# Side-chain replacements in a minibinder against a CBS domain-containing protein

The target was a CBS domain-containing protein from Gammaproteobacteria.

Target sequence: MDIQVNLQSDLREILAQITLAEAMSKQVLTVYEGWSIKRLSQFFIKHDISGAPVIAADDELVGVVTQSDIIRFESNEPNKQDIIKLVRQHYGPFGGPISEAEVRRIQDRAKDYCTVNSIMTPIVVSIDINSSLEQAYNMILTQQVHRLFITQNGLLVGVLTAMDILRILAQ

Starting binder sequence: MRLDLTYEEVYENYMKYLEEFKKDPELFLINLEKREEKDEAFTLYKFYNREARKLIKEGKIKP

Predicted complex (target, then binder):
């Protein structure tokens, strides 16, 4: 009991001494939401990575995409409901009702209309750069993520991993 | 890339891409594939789609 409490106190003191900017990795490979799935796959292979943050045209962080997302995409053929969903994504707020003719025109090439945006997870676990390292540590644990993206004014500026935390503690 | 856009520019660019897609989705895809930076054009389309939805929520444009 007492030993475990003392280790938690020491952890908090260590985390209080280092800023998030000092702890984070600044070199983050990103992908754009409009990339084809083929380009995404080639990028992951080229850089030997299994996931990346997804950014919009204005460089805003909008999602995360992984090798598991690619595998799921490649393993499945889209059914009619998947095609309707894809058309609605292209239509956006002004597209109106979707006709059977519109579905039929794309169904033979439905996967070619898919992009990183189509397969990504649009909920991003992130924290502002002005947050404490302790807050980031707690967020990694409670959200059960391998990495936490660091933003400043909505723009991606870094990433913090569980390994980064372990390196800090091993000093 | 930083975009300096008015709401009229967002609406017009978004409606241009939507009209192309609805008119002939196969040709729309072929034209995107022929562009040197096809993936950036599609990234702009997704961005405009999102921004248009925000503007509708704010009451600045109507569907």
């Amino acid at each position: 009991m007492d030993i475990q409490v003392n280790l938690q106190s020491d952890l908090r003191e260590i985390l209080a001494q280092i800023t998030l900017a000092e702890a984070m990795s600044k070199q983050v490979l990103t992908v754009y939401e409009g990339w084809s799935i083929k380009r995404l796959s080639q990028f992951f292979i080229k850089h030997d990575i299994s996931g990346a943050p997804v950014i919009a045209a204005d460089d805003e962080l909008v999602g995360v995409v992984t090798q598991s997302d690619i595998i799921r995409f490649e393993s499945n053929e889209p059914n009619k409901q998947d095609i309707i969903k894809l058309v609605r994504q292209h239509y956006g707020p002004f597209g109106g009702p979707i006709s059977e003719a519109e579905v039929r025109r794309i169904q033979d090439r439905a996967k070619d209309y898919c992009t990183v945006n189509s397969i990504m997870t649009p909920i991003v676990v992130s924290i502002d750069i002005n947050s404490s390292l302790e807050q980031a540590y707690n967020m990694i644990l409670t959200q059960q993520v391998h990495r936490l993206f660091i933003t400043q004014n909505g723009l991606l500026v870094g990433v913090l991993t569980a390994m980064d935390i372990l390196r800090i503690l091993a000093q | 890339m930083r975009l300096d856009l008015t709401y009229e520019e967002v609406y017009e660019n978004y409606m241009k891409y939507l009209e192309e897609f609805k008119k002939d989705p196969e040709l729309f895809l072929i034209n995107l594939e022929k562009r040197e930076e096809k993936d950036e054009a599609f990234t702009l389309y997704k961005f405009y789609n999102r921004e248009a939805r925000k503007l509708i929520k704010e009451g600045k444009i109507k569907p």

All structures and binding outcomes described here were predicted by computation, and none was measured experimentally.

(1) The first variant combined Y14F, K22E and P63Q. In binder helix 1, Tyr14 hydrogen-bonded to the backbone of target Tyr91 and lay against Pro93 and Phe94, while Lys22 touched target Tyr91 and hydrogen-bonded with Gly95 and Arg105. The terminal Pro63 rested on target Phe94. The variant came out far behind the starting design in the prediction, leaving that design as the incumbent. No reliable binding arrangement emerged. Loss of the tyrosine hydroxyl may have contributed, although the replacements were not tested separately.

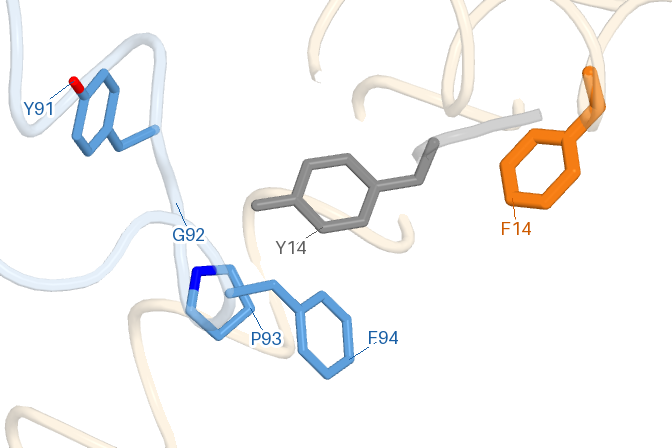
Y14F overlaid on the incumbent's pose near target Tyr91, Pro93 and Phe94, with the old side chain gray, the new one orange and target residues blue. Only one of the repeated predictions is pictured each time, with dashes for its possible hydrogen bonds; some don't hold up in repeat predictions, and the text doesn't count them.

(2) F42D, Y45F and A52L all fell in binder helix 3. Phe42 contacted target Gly34, His90 and Thr115, Tyr45 leaned on target His90 and hydrogen-bonded to its backbone, and Ala52 grazed target Pro93 and Phe94. The combination was predicted to be severely damaging, and the binder could not be placed with confidence. Burying a carboxylate where a phenyl ring had been was a plausible cost, as was removing the Tyr45 hydroxyl.

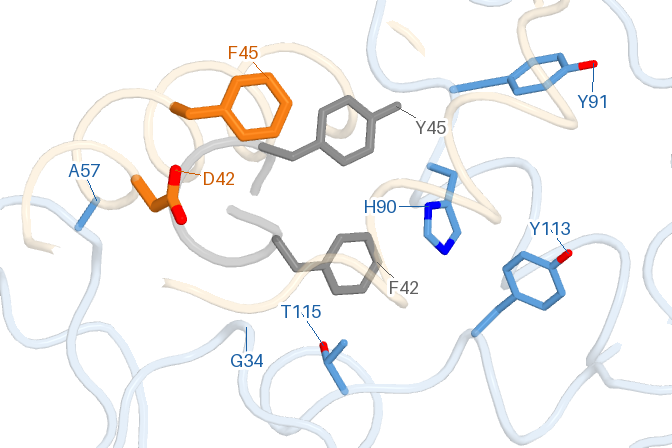
Y45F and F42D overlaid on the incumbent's pose, with target Gly34, His90, Tyr91 and Thr115.

(3) K22L, D39L and R50Y replaced three charged binder residues. Lys22 reached target Tyr91, Gly95 and Arg105. In helix 3, Asp39 touched target Trp35, hydrogen-bonded to the Ser36 backbone and formed a salt bridge with Arg39, while Arg50 paired with target Glu33. This variant greatly underperformed the incumbent in silico. Its position on the target was uncertain, perhaps because neutral side chains could not maintain either salt bridge.

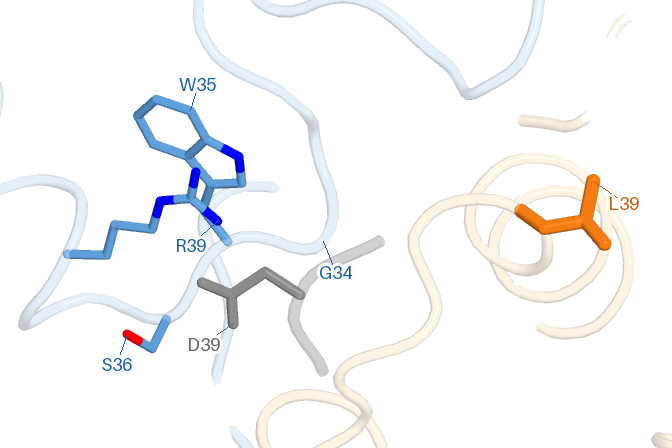
D39L overlaid on the incumbent's pose beside target Trp35, Ser36 and Arg39.

(4) Y14F was next combined with E26W and F42L. Binder Tyr14 bonded to the target Tyr91 backbone, Glu26 in helix 2 made a backbone hydrogen bond with target Tyr113, and Phe42 sat against target Gly34, His90 and Thr115. By the model, the variant was less likely to bind. It gave no dependable structure, so any role for the missing hydroxyl or the smaller side chain at position 42 remained an inference.

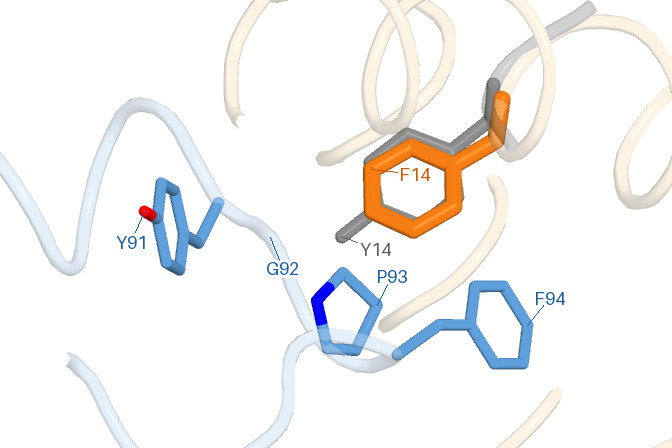
Y14F with target Tyr91, Gly92, Pro93 and Phe94.

(5) R53Y and P63L altered binder Arg53, which met target Pro93 from helix 3, and Pro63, which met target Phe94. The pair fell far behind in the prediction. The model settled on no convincing complex, leaving no contacts from which to explain the result.

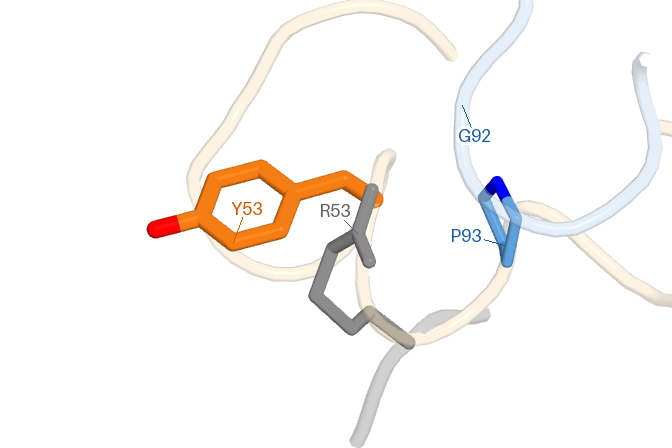
R53Y overlaid on the incumbent's pose next to target Gly92 and Pro93.

(6) R53Y was then paired with K46L, also in helix 3. Binder Lys46 lay against target Glu33 and Asn117, and Arg53 against target Pro93. The variant outperformed the starting design in silico and became the incumbent. Leu46 kept both neighbours and added target Gln89, while Tyr53 spread across target Arg88, Gly92 and Pro93. Binder Leu18 and Pro25 lost some contacts. Broader packing along helix 3 probably outweighed those losses, but Tyr53 had also been present in variant 5 and could not be credited alone.

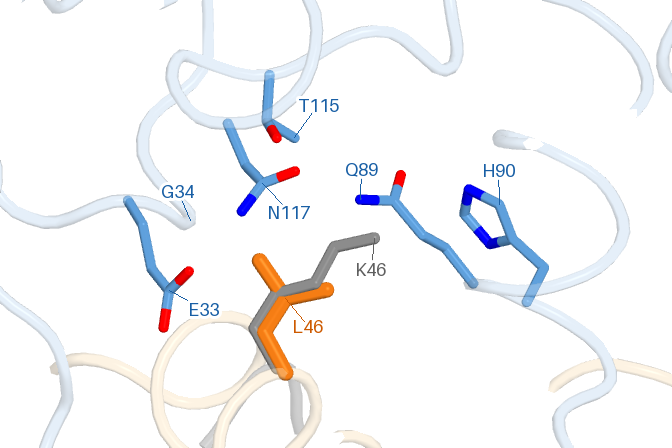
K46L among target Glu33, Gln89 and Asn117.

(7) F28Q, F47K and R50N followed. Binder Phe28 in helix 2 touched target His90 and Tyr113, Phe47 in helix 3 covered target Ala57 and Asp58, and Arg50 formed the salt bridge with target Glu33. The model judged this variant much less likely to bind and could not position it reliably. The loss of aromatic packing, of the charge pair, or of both may have been responsible.

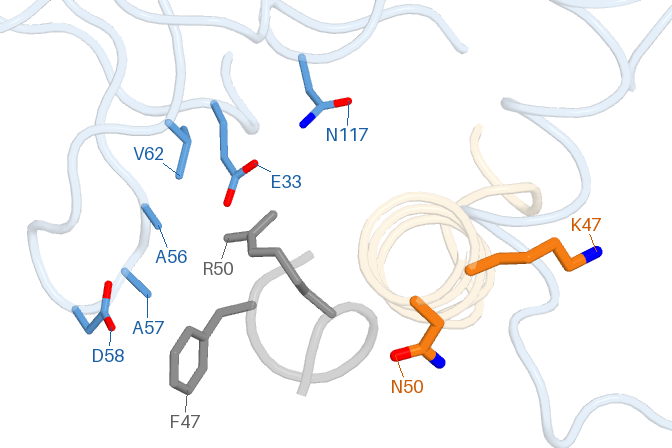
R50N and F47K overlaid on the incumbent's pose near target Glu33, Ala57 and Asp58.

(8) L18F in helix 1 was introduced with K38Y and E51K in helix 3. Binder Leu18 touched target Tyr91, whereas binder Lys38 and Glu51 had no persistent target partners. The variant came out far ahead in the prediction, and all three replacements passed into the new incumbent. Phe18 contacted target His90, Tyr91 and Tyr113, Tyr38 only brushed His90, and Lys51 made no lasting contact. Binder Phe21 and Pro25 gained packing against target Asp112 and Arg109, respectively, and the Tyr45 hydrogen bond moved from the backbone of target His90 to that of Gly92. A phenyl ring fitting into the target's aromatic cluster was the most direct explanation, although the other replacements may have helped.

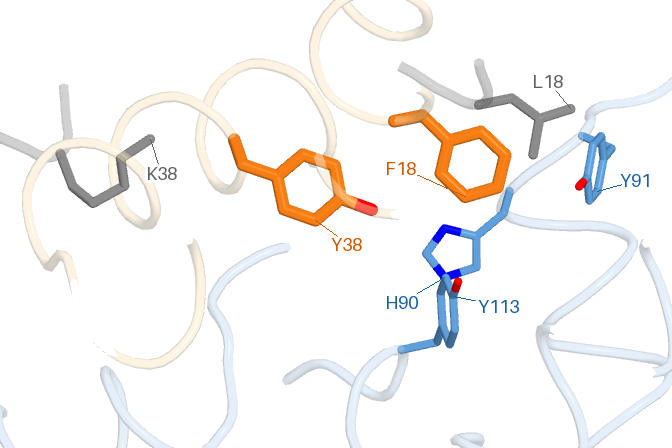
L18F and K38Y near target His90, Tyr91 and Tyr113, with the previous binder overlaid on the new pose.

(9) K22I and F47Y changed binder Lys22, now close to the similarly charged target Arg105, and Phe47, which covered target Ala57 and Asp58. The pair was predicted to be tolerated, with no clear gain, and the incumbent was retained. Ile22 contacted target Arg105 and Tyr113, Tyr47 kept the same partners, and binder Tyr14 and Tyr38 gained hydrogen bonds to target His90. Relieving the charge repulsion apparently brought little net benefit.

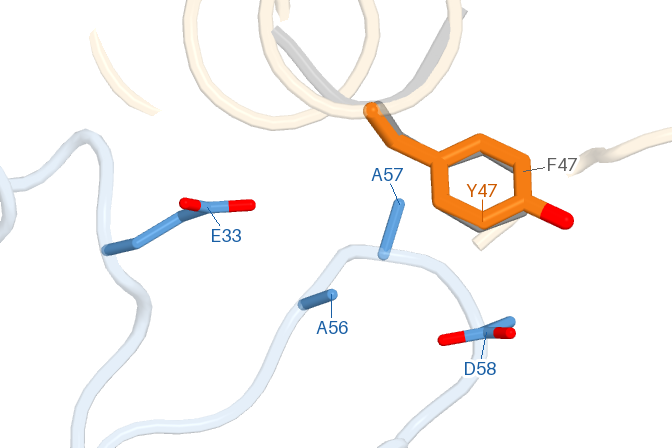
F47Y with target Glu33, Ala57 and Asp58.

(10) F47Y was also tried with Y11K in helix 1. Binder Phe47 lay on target Ala57 and Asp58, while Tyr11 had no stable target contact in the incumbent. The prediction placed the variant about level, and it was not adopted. Lys11 merely skimmed target Phe94 and Tyr47 preserved the ring's packing, suggesting that the interface was little disturbed.

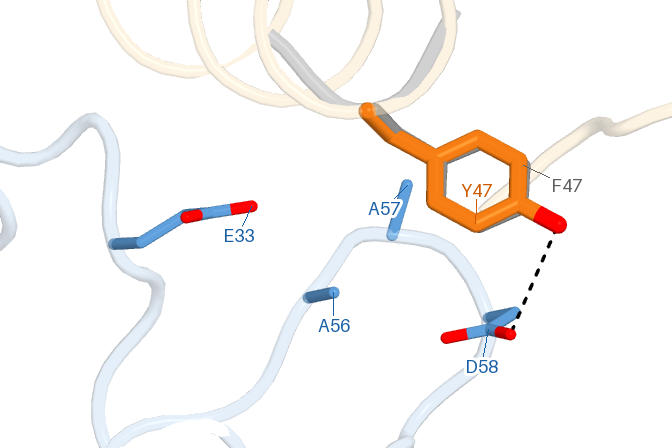
F47Y beside target Ala56, Ala57 and Asp58.

(11) E36K accompanied F47Y in the next variant. In helix 3, binder Glu36 touched target Arg39, and Phe47 touched target Ala57 and Asp58. Performance in silico was essentially unchanged, so the incumbent stood. Both new residues kept those contacts. Tolerance of a charge reversal beside Arg39 implied that Glu36 supplied no essential electrostatic attraction.

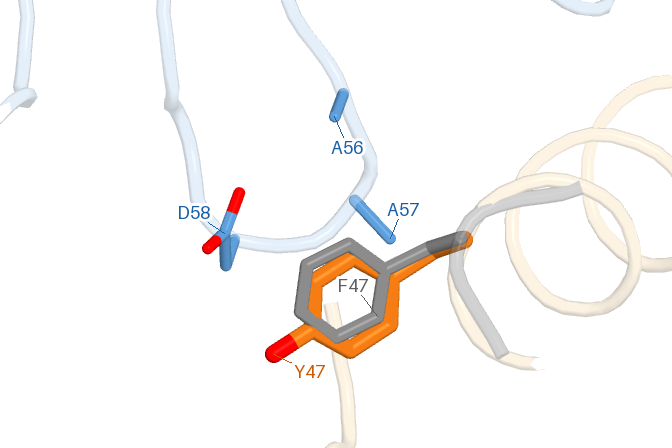
F47Y and the target segment from Ala56 to Asp58.

(12) F47N and I61Y replaced the binder ring over target Ala57 and Asp58 and the isoleucine that met target Phe94 from the binder's terminal loop. By the model, this variant was about as likely to bind as the incumbent, which was kept. Asn47 retained both partners and hydrogen-bonded to Asp58, and Tyr61 stayed on Phe94. Binder Lys51 gained a salt bridge with target Asp58, while Tyr53 lost its bond to target Arg88 and its packing against Gly92. Polar contacts thus seemed able to substitute for a ring at position 47.

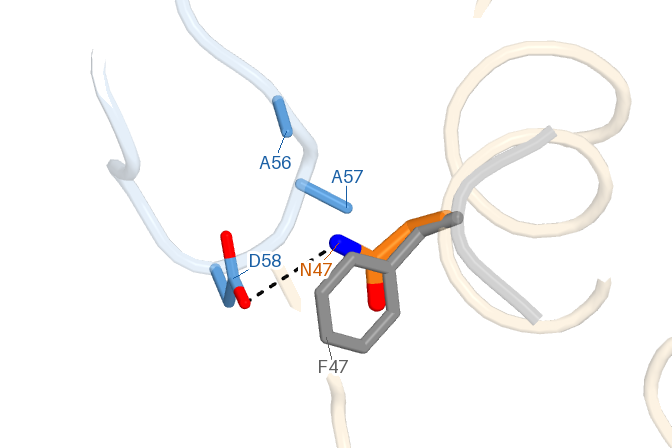
F47N with target Ala56, Ala57 and Asp58.

(13) Y14L, F18Y and N49W were made together. Binder Tyr14 now touched and hydrogen-bonded to target His90, Phe18 sat among target His90, Tyr91 and Tyr113, and Asn49 in helix 3 met target Pro93. The set was predicted to be highly damaging. Leu14 lay against target Pro93 and Phe94 instead, and Tyr18 kept only Tyr91. Trp49 contacted target Arg88, Gln89, Gly92 and Pro93 and bonded to the Arg88 backbone. This extra packing apparently could not compensate for positions 14 and 18 withdrawing from His90.

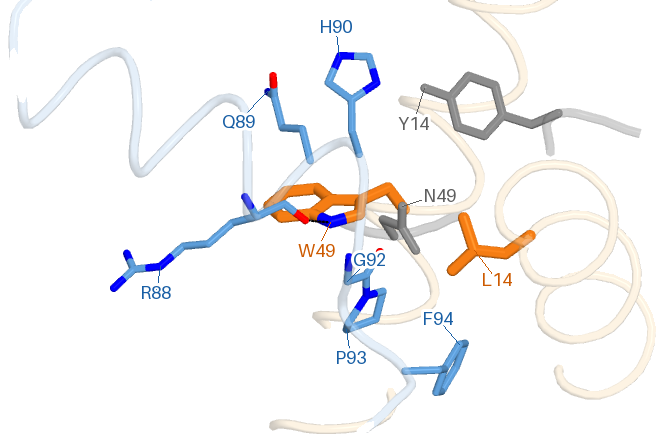
N49W and Y14L with target Arg88, His90, Pro93 and Phe94.

(14) L29D, L32D and P63L came next. Binder Leu29 in helix 2 touched target Asp112, Leu32 in helix 3 grazed target Gln42, and Pro63 lightly met target Pro93 and Phe94. The variant came out roughly even in the prediction and was not carried forward. Asp29 made a backbone hydrogen bond with target Lys38, Asp32 had no regular partner, and Leu63 settled against Pro93 and Phe94. Binder Asp39 lost its bond to target Ser36. The replaced positions were probably peripheral in this incumbent.

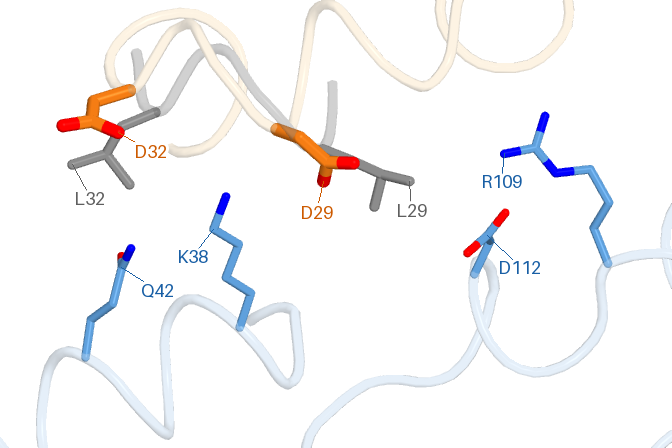
L29D and L32D near target Lys38, Gln42, Arg109 and Asp112.

(15) M1Q, E36S and P63A altered both binder termini and helix 3. Met1 rested on target Tyr32 and Ala57, Glu36 touched target Arg39, and Pro63 brushed target Pro93 and Phe94. In silico, the variant underperformed by a wide margin. Gln1 lost steady contact, and Ser36 and Ala63 made only glancing ones. The binder shifted, breaking the Tyr14 bond to target His90 and separating Phe18 from target His90 and Tyr113. Met1 may have served as a hydrophobic anchor, although its effect was not isolated.

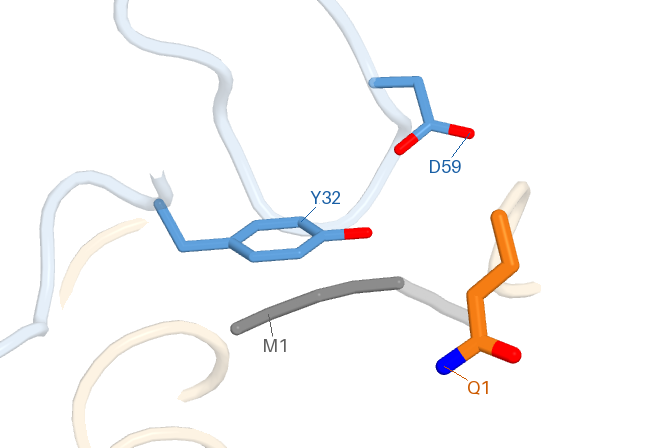
M1Q near target Tyr32 and Asp59, with the incumbent overlaid on the new pose.

(16) Y14T, F42S and T43W involved helices 1 and 3. Binder Tyr14 bonded to target His90, and Phe42 contacted target Gln89, His90 and Thr115. Binder Thr43 touched target Tyr32 and Ala57 and hydrogen-bonded to the Gly34 backbone. The model found the variant far less likely to bind. In the shifted complex, Thr14 met target Phe94, Ser42 had no stable partner, and Trp43 lay on Tyr32, Gly34 and Ala57 without the hydrogen bond. Binder Met1 and Leu3 also left Ala57. Removing the rings around His90 while adding bulk at position 43 probably unseated the binder.

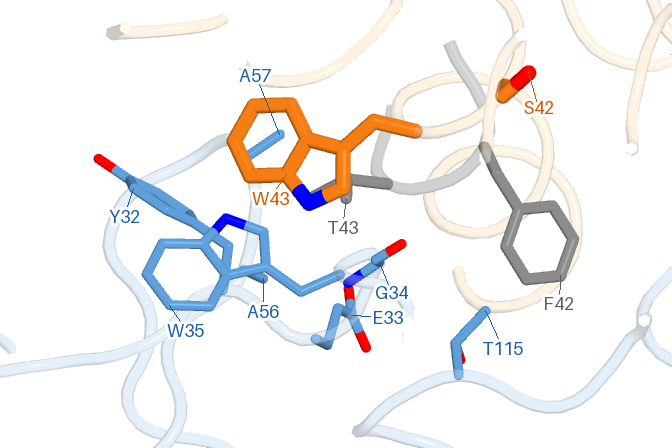
T43W and F42S with target Tyr32, Gly34, Ala57 and Thr115.

The best design overall was variant 8, which carried L18F, K38Y, K46L, E51K and R53Y. It came out far ahead of the starting design in the prediction, with a confidently modelled interface.

Final binder sequence: MRLDLTYEEVYENYMKYFEEFKKDPELFLINLEKREEYDEAFTLYLFYNRKAYKLIKEGKIKP

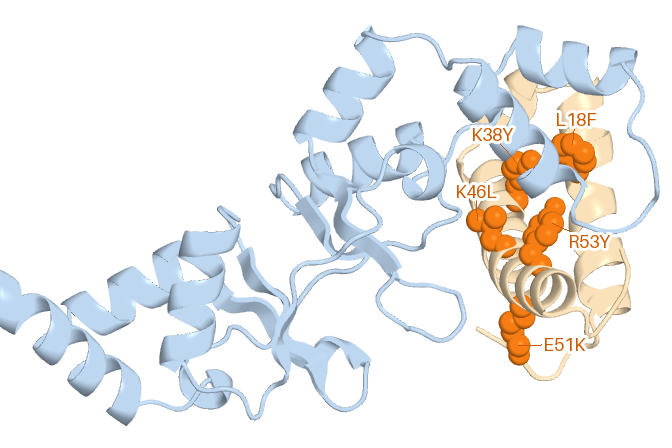
The final complex, with the target pale blue, the binder pale orange and side chains that differ from the start shown as orange spheres.

The predictions favored aromatic side chains around target His90, Tyr91 and Tyr113, supplied by binder Tyr14, Phe18, Phe21, Phe42 and Tyr45, with the tyrosines also forming hydrogen bonds. Along helix 3, they favored Leu46 beside target Gln89 together with Tyr53 over target Gly92 and Pro93. The preferred design also kept an acid at position 39 for target Arg39, a base at 50 for target Glu33, a small hydrogen-bonding residue at 43 for target Gly34, and a hydrophobic residue at 1 for target Tyr32 and Ala57. Because replacements were always made in groups, these assignments remained inferences.

Binder positions 11, 29, 32 and 61 tolerated the replacements tried, and position 47 accepted tyrosine or asparagine. The predictions disfavored every combination that replaced Tyr14 or Phe42 or removed the salt bridges of Asp39 or Arg50. They also argued against trading contacts at target His90 for bulkier packing elsewhere.